Side-chain preferences of an antibody Fv modelled against a Capnocytophaga nucleoid-associated protein

A phenylalanine set in a strongly acidic helix distinguished the site examined on the target, nucleoid-associated protein C8P65_10292 from Capnocytophaga. The binder was an antibody Fv. All structures and outcomes came from computational prediction, and none was measured at the bench.

Target sequence: MFGNMMDMMGKLQEIKQKTDEAKEQLSNVLLEESTADGSVKVTITANREIKSISISDTLLEDKEALEDFLILTLNKAIAKATEKNEATLAAVAKQGLPFNF

Starting design: VH: QVQLVQSGAEVKKPGASVKVSCKASGYTSTVPSIEWVRQAPRQGLEWMGEIMLNEDYIRLNQKFKDRVTMTRDTSTSTVYMELSSLRSEDTAVYYCARRDAKYGLLYWGQGTLVTVSS VL: DIVMTQTPLSLSVTPGQPASISCRSSQSLLRRDGKNKLYWYLHKPGQPPQLLIYEASNRFSGVPDRFSGSGSGTDFTLKISRVEAEDVGVYYCMQRLNGLRTFGGGTKVEIK

This is the structural model for those sequences.
């Protein structure tokens, strides 16, 4: 019993370190989203840091459409980044948990 | 030439639903969204909401949020506005419109009269 | 929602006389680019609404110069310098500041 507690503490420290490393690596994972016509393109990290926004010149003539397409594309990018982030961290946590405490 | 052609007049009973179509044609350089406006005989113009043809993007007037469904068929450039749980005060001419970036709601369909009577 | 208050509810005008219609918004329609997102429409029976004035003060193409728009922020006016028979109908102001549209209650203009 006491040996199982020491093993569990060791595994928890390893999980924490792997989780911290995964969080750091998620900033290097690039994801893209765009409107169907490509008039707005967004690059985002899996830590939800926006790296670039590309906007077509024709869209600049329609501020209301630009605002709508930005909302649409940014929210899609954030959702994609969130999905990748959560799946990555969940996989790390699942791998690291020892059997039965 | 931008054109918007709507489905024909409808007569409905209270509690029913109506689905009005709007087929868009003609070139425009702006985002292809269709907006819906109605005019009741004793009431003014009332904006109902908007739907994009090429994106999954819908914006609704809060008044109609629970009763309006907007859908699209991109292959035919057609949008649909469905109003459910009809009441007599929903008797109106329903217009689809397409905005211009500068001029606002500029291109209008011919209107669809929906009459709700018992 | 931005509330648009339009006065009067109706006008009965002798042909050739002026008409004036007021529109007030519950919040400023002036965007940072200096443009008021306020639009005037004429709705005649059996026809879709017609654009008259865009961005508070600019006449749309083909609109007679007897129509003029003025105002900024929350207070706007449509003037018809000489009302003609073809001007009969219901006039509406509309705002499109932030993607939602609201109309004033309308002003019915008729010839007496």
């Amino acid at each position: 019993m006491f040996g199982n507690m020491m093993d569990m503490m060791g595994k928890l420290q390893e999980i924490k370190q792997k989780t911290d490393e995964a969080k750091e690596q998620l900033s290097n994972v690039l994801l893209e989203e765009s409107t169907a016509d490509g008039s707005v393109k967004v690059t985002i990290t899996a830590n939800r840091e926006i790296k670039s926004i590309s906007i077509s010149d024709t869209l600049l003539e329609d501020k209301e459409a630009l605002e709508d397409f930005l909302i649409l594309t940014l929210n899609k990018a954030i959702a994609k980044a969130t999905e990748k982030n959560e799946a990555t961290l969940a996989a790390v946590a699942k791998q690291g948990l020892p059997f039965n405490f | 030439q931008v054109q918007l052609v709507q489905s024909g007049a409808e007569v409905k009973k209270p509690g029913a639903s109506v689905k009005v179509s709007c087929k868009a044609s003609g070139y425009t350089s702006t985002v292809p969204s269709i907006e819906w406006v109605r005019q009741a005989p004793r009431q003014g113009l009332e904006w109902m909401g908007e739907i994009m043809l090429n994106e999954d993007y819908i914006r609704l007037n809060q008044k109609f949020k629970d009763r309006v469904t907007m859908t699209r068929d991109t292959s035919t450039s057609t949008v649909y506005m469905e109003l459910s749980s009809l009441r007599s005060e929903d008797t109106a001419v329903y217009y689809c419109a397409r905005r211009d970036a500068k001029y606002g709601l500029l291109y209008w369909g011919q209107g669809t009269l929906v009459t709700v009577s018992s | 929602d931005i509330v648009m208050t339009q006065t009067p509810l109706s006008l009965s005008v002798t042909p050739g006389q002026p008409a004036s219609i007021s529109c007030r918004s519950s919040q400023s329609l002036l965007r940072r680019d200096g443009k008021n997102k306020l639009y005037w429409y004429l709705h005649k029976p059996g026809q879709p609404p017609q654009l008259l004035i865009y961005e508070a003060s600019n006449r749309f193409s083909g609109v007679p110069d007897r129509f003029s728009g003025s105002g900024s922020g929350t207070d706007f006016t449509l003037k018809i310098s000489r009302v003609e028979a073809e001007d009969v109908g219901v006039y509406y102001c509309m705002q499109r500041l932030n993607g939602l549209r609201t109309f004033g209650g309308g002003t019915k203009v008729e010839i007496k």

Residues were numbered sequentially along each chain; binder residues carry the prefix VH or VL, and those without it belong to the target. In the starting model, VH Val31, VH Met52 and VH Glu55 surrounded that phenylalanine, Phe69, and VH Tyr57 lay against Asp68 and Leu72. VH Arg59, VH Arg99, VL Arg96 and VL Arg101 converged on Glu64. Each mutant was built on and compared with the best design so far, termed the reference.

The mutant VH p.Tyr57Phe + VL p.Arg31Asp was predicted to boost binding and became the reference. Without its hydroxyl, the CDR-H2 ring lost a hydrogen bond to Asp68, but it still packed against Asp68 and Leu72 and now reached Ile71. In CDR-L1, the charge reversal exchanged a salt bridge with Glu67 for one with Lys63. Either the broader nonpolar contact or the new pairing could have supplied the gain.

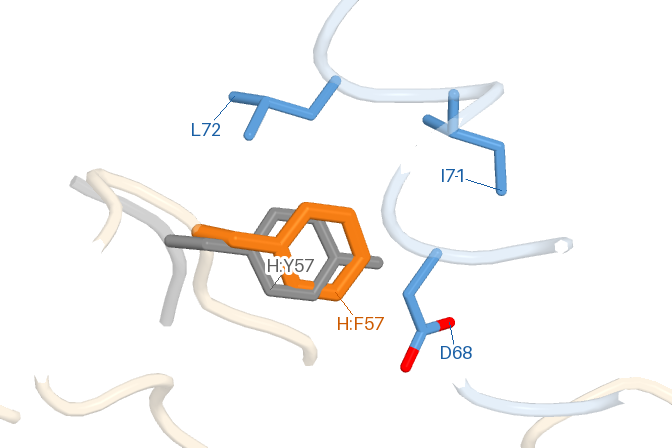
VH p.Tyr57Phe, with the old side chain in gray, the new one in orange, and target Asp68, Ile71 and Leu72 in blue. Only one of the repeated predictions is pictured each time, with dashes for its possible hydrogen bonds; the text counts only contacts that most of the models share.

VH p.Arg99Tyr + VL p.Arg96Ser + VL p.Arg101Glu was predicted to diminish binding severely. Each arginine had formed a salt bridge with Glu64, and VH Arg99 had also paired with Asp62. The mutant could not be placed reliably on the target, leaving its contacts unknown. Stripping so much positive charge from beside an acidic patch, while adding a carboxylate, was a likely cause.

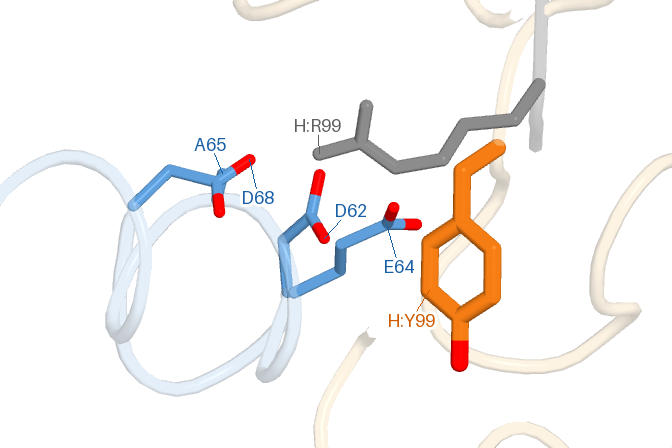
VH p.Arg99Tyr with target Asp62, Glu64, Ala65 and Asp68.

VH p.Asp56Phe + VH p.Phe57His + VL p.Asp31Lys was expected to be a far weaker binder. In the reference, VH Asp56 grazed Leu72, VH Phe57 covered Asp68, Ile71 and Leu72, and VL Asp31 paired with Lys63. No dependable arrangement emerged for the mutant, although a more polar ring over aliphatic residues and a lysine facing Lys63 were both plausible liabilities.

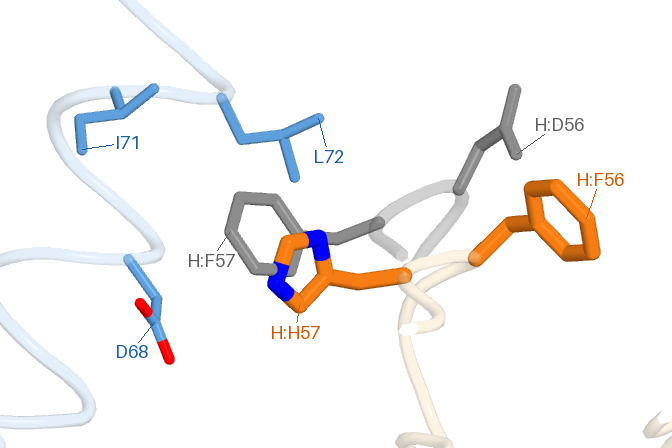
VH p.Phe57His and VH p.Asp56Phe with target Asp68, Ile71 and Leu72.

On its own, VH p.Asp56Trp was predicted to be harmful. The indole, like the aspartate before it, made only glancing contact with Leu72, so its bulk brought little packing. Elsewhere, VH Arg99 gained a salt bridge with Asp68. These contacts did not explain the decline.

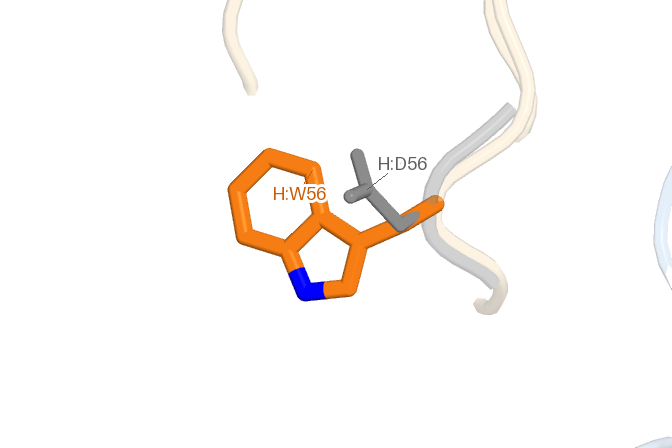
VH p.Asp56Trp, with no target residue near enough to be drawn.

VH p.Val31Phe + VH p.Phe57Tyr + VL p.Arg32Ser left predicted binding about unchanged and was not retained. VH Phe31 extended the valine's contact with Ala65 to Leu59 and Phe69, while VH Tyr57 covered the same residues as the phenylalanine had. VL Ser32 brushed Lys63, where the arginine had lacked a steady partner. Wider contact thus brought no net benefit in this combination.

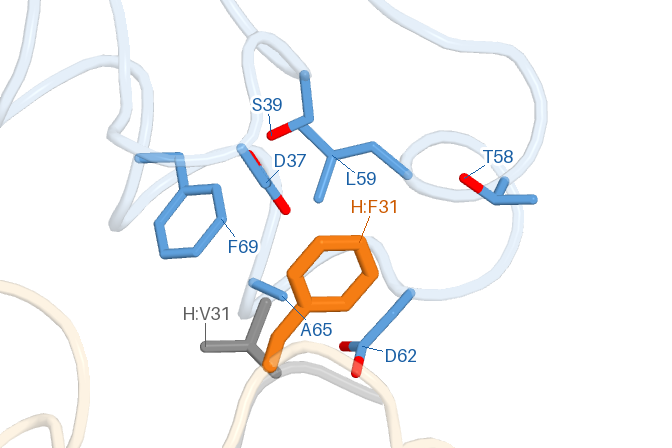
VH p.Val31Phe among target residues including Leu59, Asp62, Ala65 and Phe69.

VH p.Met52Tyr was predicted to stabilize the complex and was carried into the reference. Methionine had rested against Asp68 and Phe69. Tyrosine preserved those contacts, added Ala65 and formed a hydrogen bond to Asp68. It probably suited this mixed surface because it offered a ring to the nonpolar residues and a hydroxyl to the neighbouring carboxylate.

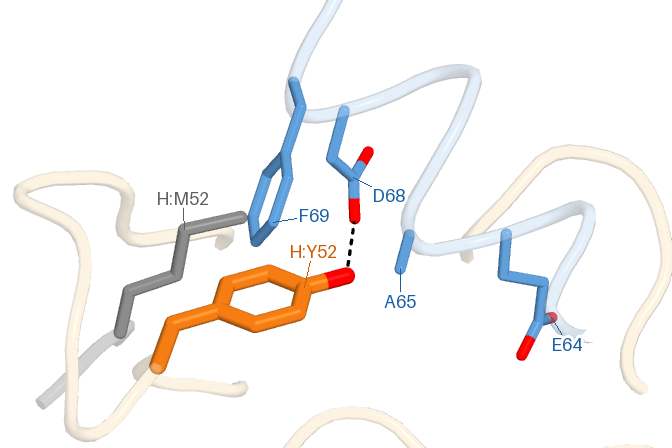
VH p.Met52Tyr beside target Glu64, Ala65, Asp68 and Phe69.

At the same position, VH p.Tyr52Arg was predicted to diminish binding. Arginine formed a salt bridge with Asp68 and stayed against Phe69, but gave up the packing on Ala65 and Asp68. VH Phe57 also lost Ile71, while VH Glu55 regained a contact with Leu72. Complementary charge apparently could not replace the fit of the ring.

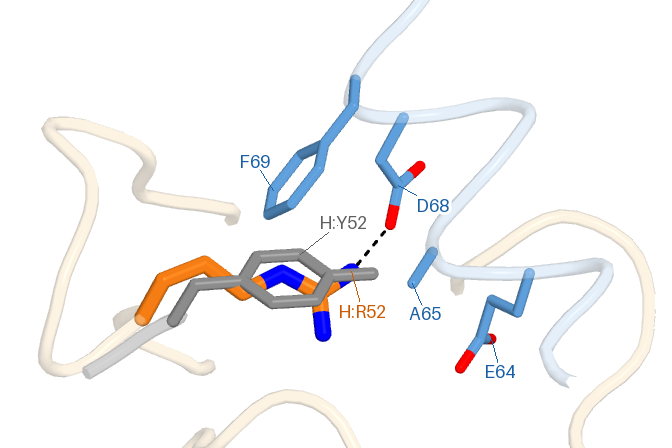
VH p.Tyr52Arg beside target Glu64, Ala65, Asp68 and Phe69.

VH p.Arg59Ile + VH p.Arg99Asn was expected to be a weaker binder. VH Ile59 merely skimmed Asp68, with which the arginine had formed a salt bridge. In CDR-H3, VH Asn99 kept only a faint contact with Glu64 in place of bridges to Asp62 and Glu64. Uncompensated loss of charge pairing was the probable cause, though the share of each mutation was unresolved.

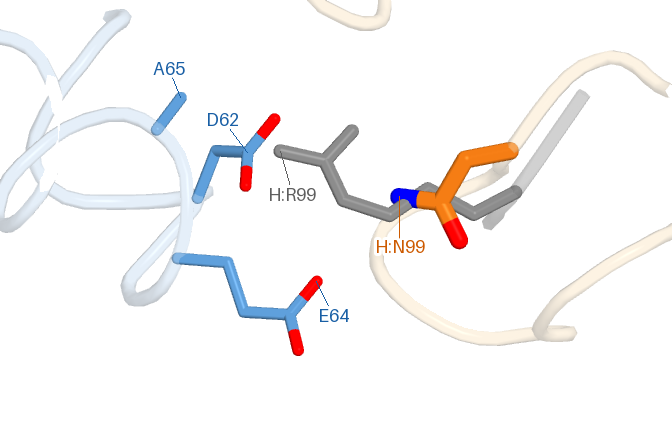
VH p.Arg99Asn with target Asp62, Glu64 and Ala65.

The combination VH p.Ala101Asp + VL p.Asp31Thr + VL p.Arg101Lys was predicted to destabilize the complex. VH Asp101 packed more closely on Glu61 and Asp62 than alanine had and hydrogen-bonded to the Lys63 backbone, but placed its charge near Asp62. VL Thr31 lost the salt bridge to Lys63, whereas VL Lys101 maintained that to Glu64. VH Glu35 and VH Glu50 also came near Glu64, so repulsion and the lost pairing may have outweighed the added contacts.

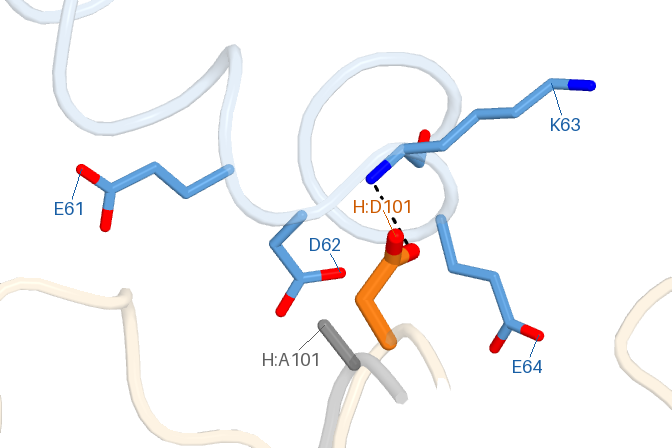
VH p.Ala101Asp beside target Glu61, Asp62, Lys63 and Glu64.

VH p.Ser33Ala + VL p.Lys37Tyr was predicted to be harmless but no improvement, and the reference stood. Neither serine nor alanine at VH position 33 engaged the target consistently. VL Lys37 had been close to the like-charged Lys63, and the tyrosine removed that apparent repulsion without making a lasting contact of its own.

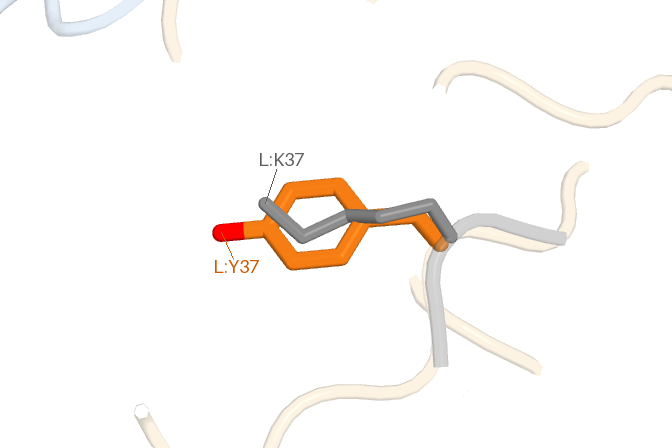
VL p.Lys37Tyr, with no target residue within drawing range.

With VH p.Leu106Ala + VL p.Lys37Tyr + VL p.Asn98Lys, binding was expected to stay much the same, and the mutations were set aside. Here VL Tyr37 replaced the like-charge approach to Lys63 with a hydrogen bond, and VL Asp33 gained a salt bridge to that lysine. The other mutated positions had no steady contact before or after. VH Glu50 came close to Glu64, which may have offset the gains.

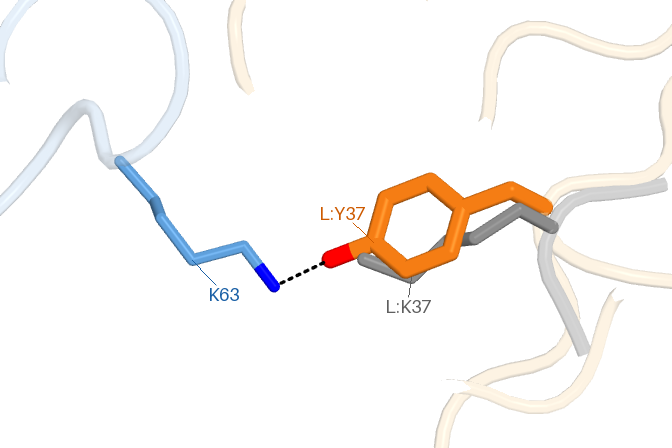
VL p.Lys37Tyr beside target Lys63.

VH p.Thr30Val + VH p.Tyr52Asn + VH p.Asp56Asn was predicted to be very harmful. VH Asn52 still met Phe69 but lacked the tyrosine's packing on Ala65 and Asp68 and its hydrogen bond. VH Val30 lay against Thr58, whereas threonine had grazed Asp62. VH position 56 remained marginal to Leu72, which VH Glu55 now contacted. Loss of the ring seemed the likeliest cause, although it was not tested alone here.

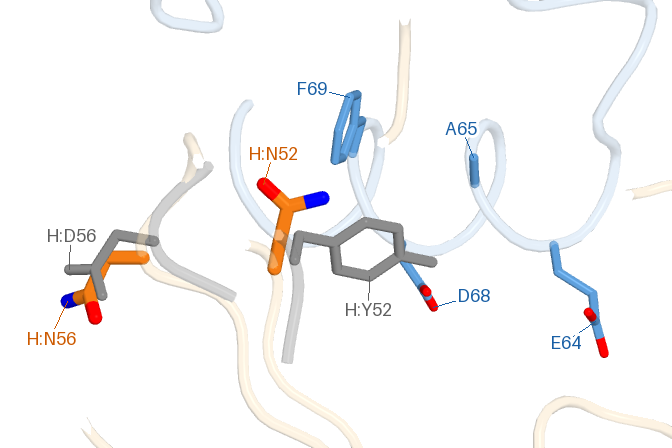
VH p.Tyr52Asn and VH p.Asp56Asn with target Glu64, Ala65, Asp68 and Phe69.

VH p.Glu50Arg + VH p.Arg59Leu + VL p.Arg96Gly was expected to be a stronger binder and became the reference. VH Glu50 had held a negative charge near Asp68, and arginine turned this into a salt bridge. VH Leu59 and VL Gly96 surrendered the bridges to Asp68 and Glu64, respectively, keeping only slight contact, while VH Glu55 gained a hydrogen bond to the Asp37 backbone. The set plausibly helped because Asp68 kept a cationic partner and lost a repulsive neighbour, while other arginines still served Glu64.

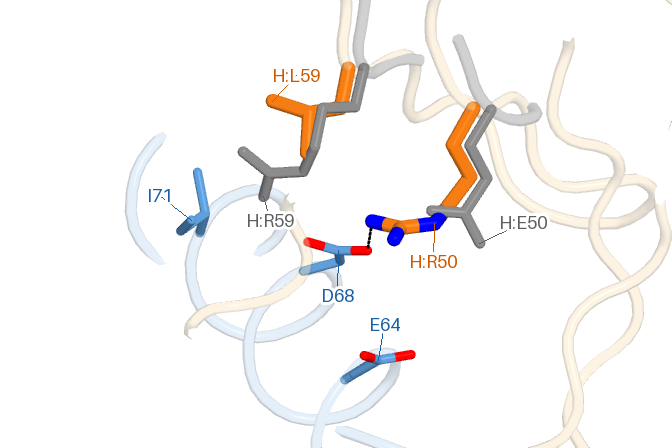
VH p.Glu50Arg and VH p.Arg59Leu with target Glu64, Asp68 and Ile71.

VH p.Tyr52Leu + VH p.Arg99Ser was predicted to destabilize the complex greatly. Of the tyrosine's partners, leucine retained only Phe69, and serine made no steady contact where arginine had bridged Asp62 and Glu64. VH Val31 also lost its packing and backbone hydrogen bond with Asp62. The large effect may have reflected simultaneous disruption of adjoining parts of the site.

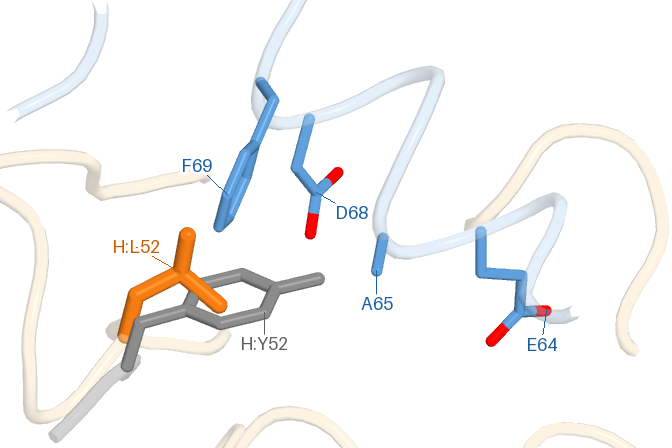
VH p.Tyr52Leu beside target Glu64, Ala65, Asp68 and Phe69.

For VH p.Val31Lys + VH p.Asp56Phe + VH p.Phe57Val, the prediction was sharply diminished binding. VH Lys31 kept Ala65 and Phe69, reached Leu59 and paired with Asp37, but left Asp62. VH Val57 touched Phe69 instead of Ile71, and VH Phe56 scarcely met Leu72, as before. VH Glu55 lost its bond to the Asp37 backbone, and VL Lys37 no longer neared Lys63. The new salt bridge apparently could not offset the losses, which could not be assigned to any one mutation.

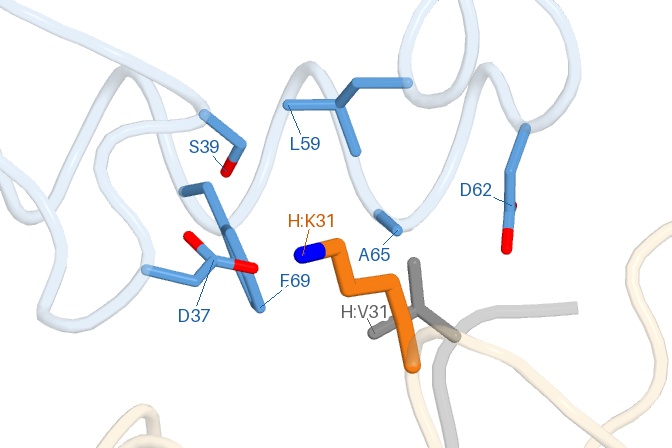
VH p.Val31Lys among target residues including Asp37, Leu59, Asp62, Ala65 and Phe69.

The single mutant VH p.Glu55Phe was expected to be a much weaker binder. Despite lying near the like-charged Asp37, the glutamate had hydrogen-bonded to the backbone of Ala36 and Asp37 and packed on Thr35, Ala36 and Phe69. Phenylalanine packed on Thr35, Phe69 and Leu72 without those bonds, and VH Val31 lost its hold on Asp62. The carboxylate therefore seemed to anchor this target loop in a way that a nonpolar ring could not.

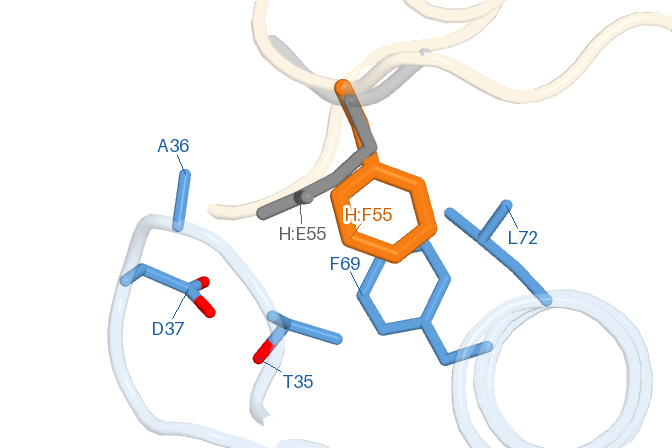
VH p.Glu55Phe with target Thr35, Ala36, Asp37, Phe69 and Leu72.

VH p.Thr30Gln + VH p.Val31Ile + VL p.Gly99Lys was predicted to be roughly neutral and was not adopted. Where glycine had only brushed Glu64, VL Lys99 packed on Glu64 and Glu67 and formed salt bridges with Glu67 and Asp68. VH Gln30 and VH Ile31 both lost contact with Asp62, the latter gaining Leu59. Glu64 paired with VH Arg50 instead of VH Arg99, and VL Lys37 ceased to approach Lys63. Gains and losses may have cancelled.

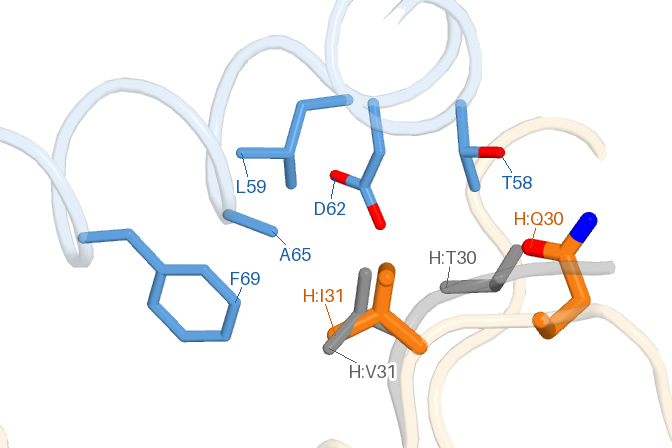
VH p.Val31Ile and VH p.Thr30Gln with target Thr58, Leu59, Asp62, Ala65 and Phe69.

The highest-ranked design of the series carried VH p.Glu50Arg + VH p.Met52Tyr + VH p.Tyr57Phe + VH p.Arg59Leu + VL p.Arg31Asp + VL p.Arg96Gly. It was expected to be a far stronger binder than the starting design, although its interface was modelled with only moderate confidence.

Final design: VH: QVQLVQSGAEVKKPGASVKVSCKASGYTSTVPSIEWVRQAPRQGLEWMGRIYLNEDFILLNQKFKDRVTMTRDTSTSTVYMELSSLRSEDTAVYYCARRDAKYGLLYWGQGTLVTVSS VL: DIVMTQTPLSLSVTPGQPASISCRSSQSLLDRDGKNKLYWYLHKPGQPPQLLIYEASNRFSGVPDRFSGSGSGTDFTLKISRVEAEDVGVYYCMQGLNGLRTFGGGTKVEIK

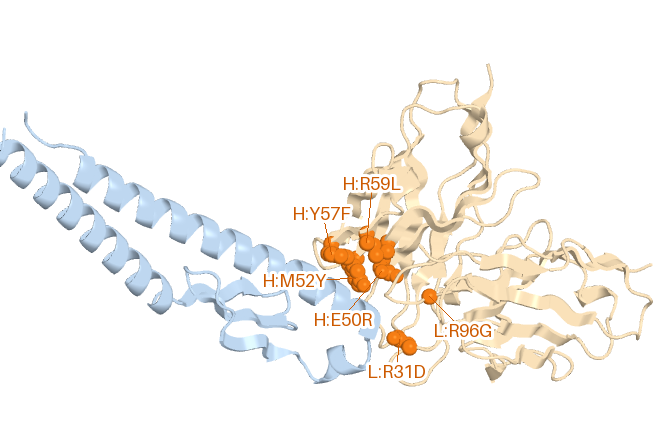
The whole final complex, with the target in pale blue, the binder in pale orange and the side chains that differ from the start as orange spheres.

Overall, the predictions favored an interface built around CDR-H2. VH position 52 was best served by tyrosine, whose ring and hydroxyl matched Ala65, Asp68 and Phe69, and VH position 55 by glutamate, accepting hydrogen bonds from the backbone of Ala36 and Asp37. Single mutations supported both preferences. Evidence from combined mutations pointed to phenylalanine, or possibly tyrosine, at VH position 57 over Ile71 and Leu72, and to a nonpolar side chain at VH position 31. Around this core, the placement of charge appeared to matter more than its amount: VH Arg50 faced Asp68, VH Arg99 faced Asp62 and Glu64, VL Arg101 faced Glu64, and VL Asp31 faced Lys63.

The predictions disfavored replacing VH Tyr52, exchanging VH Glu55 for a nonpolar ring, and placing a bulky aromatic at the peripheral VH position 56. They also went against combinations that removed VH Arg99, put histidine or valine at VH position 57, or added a carboxylate beside Asp62 or Glu64.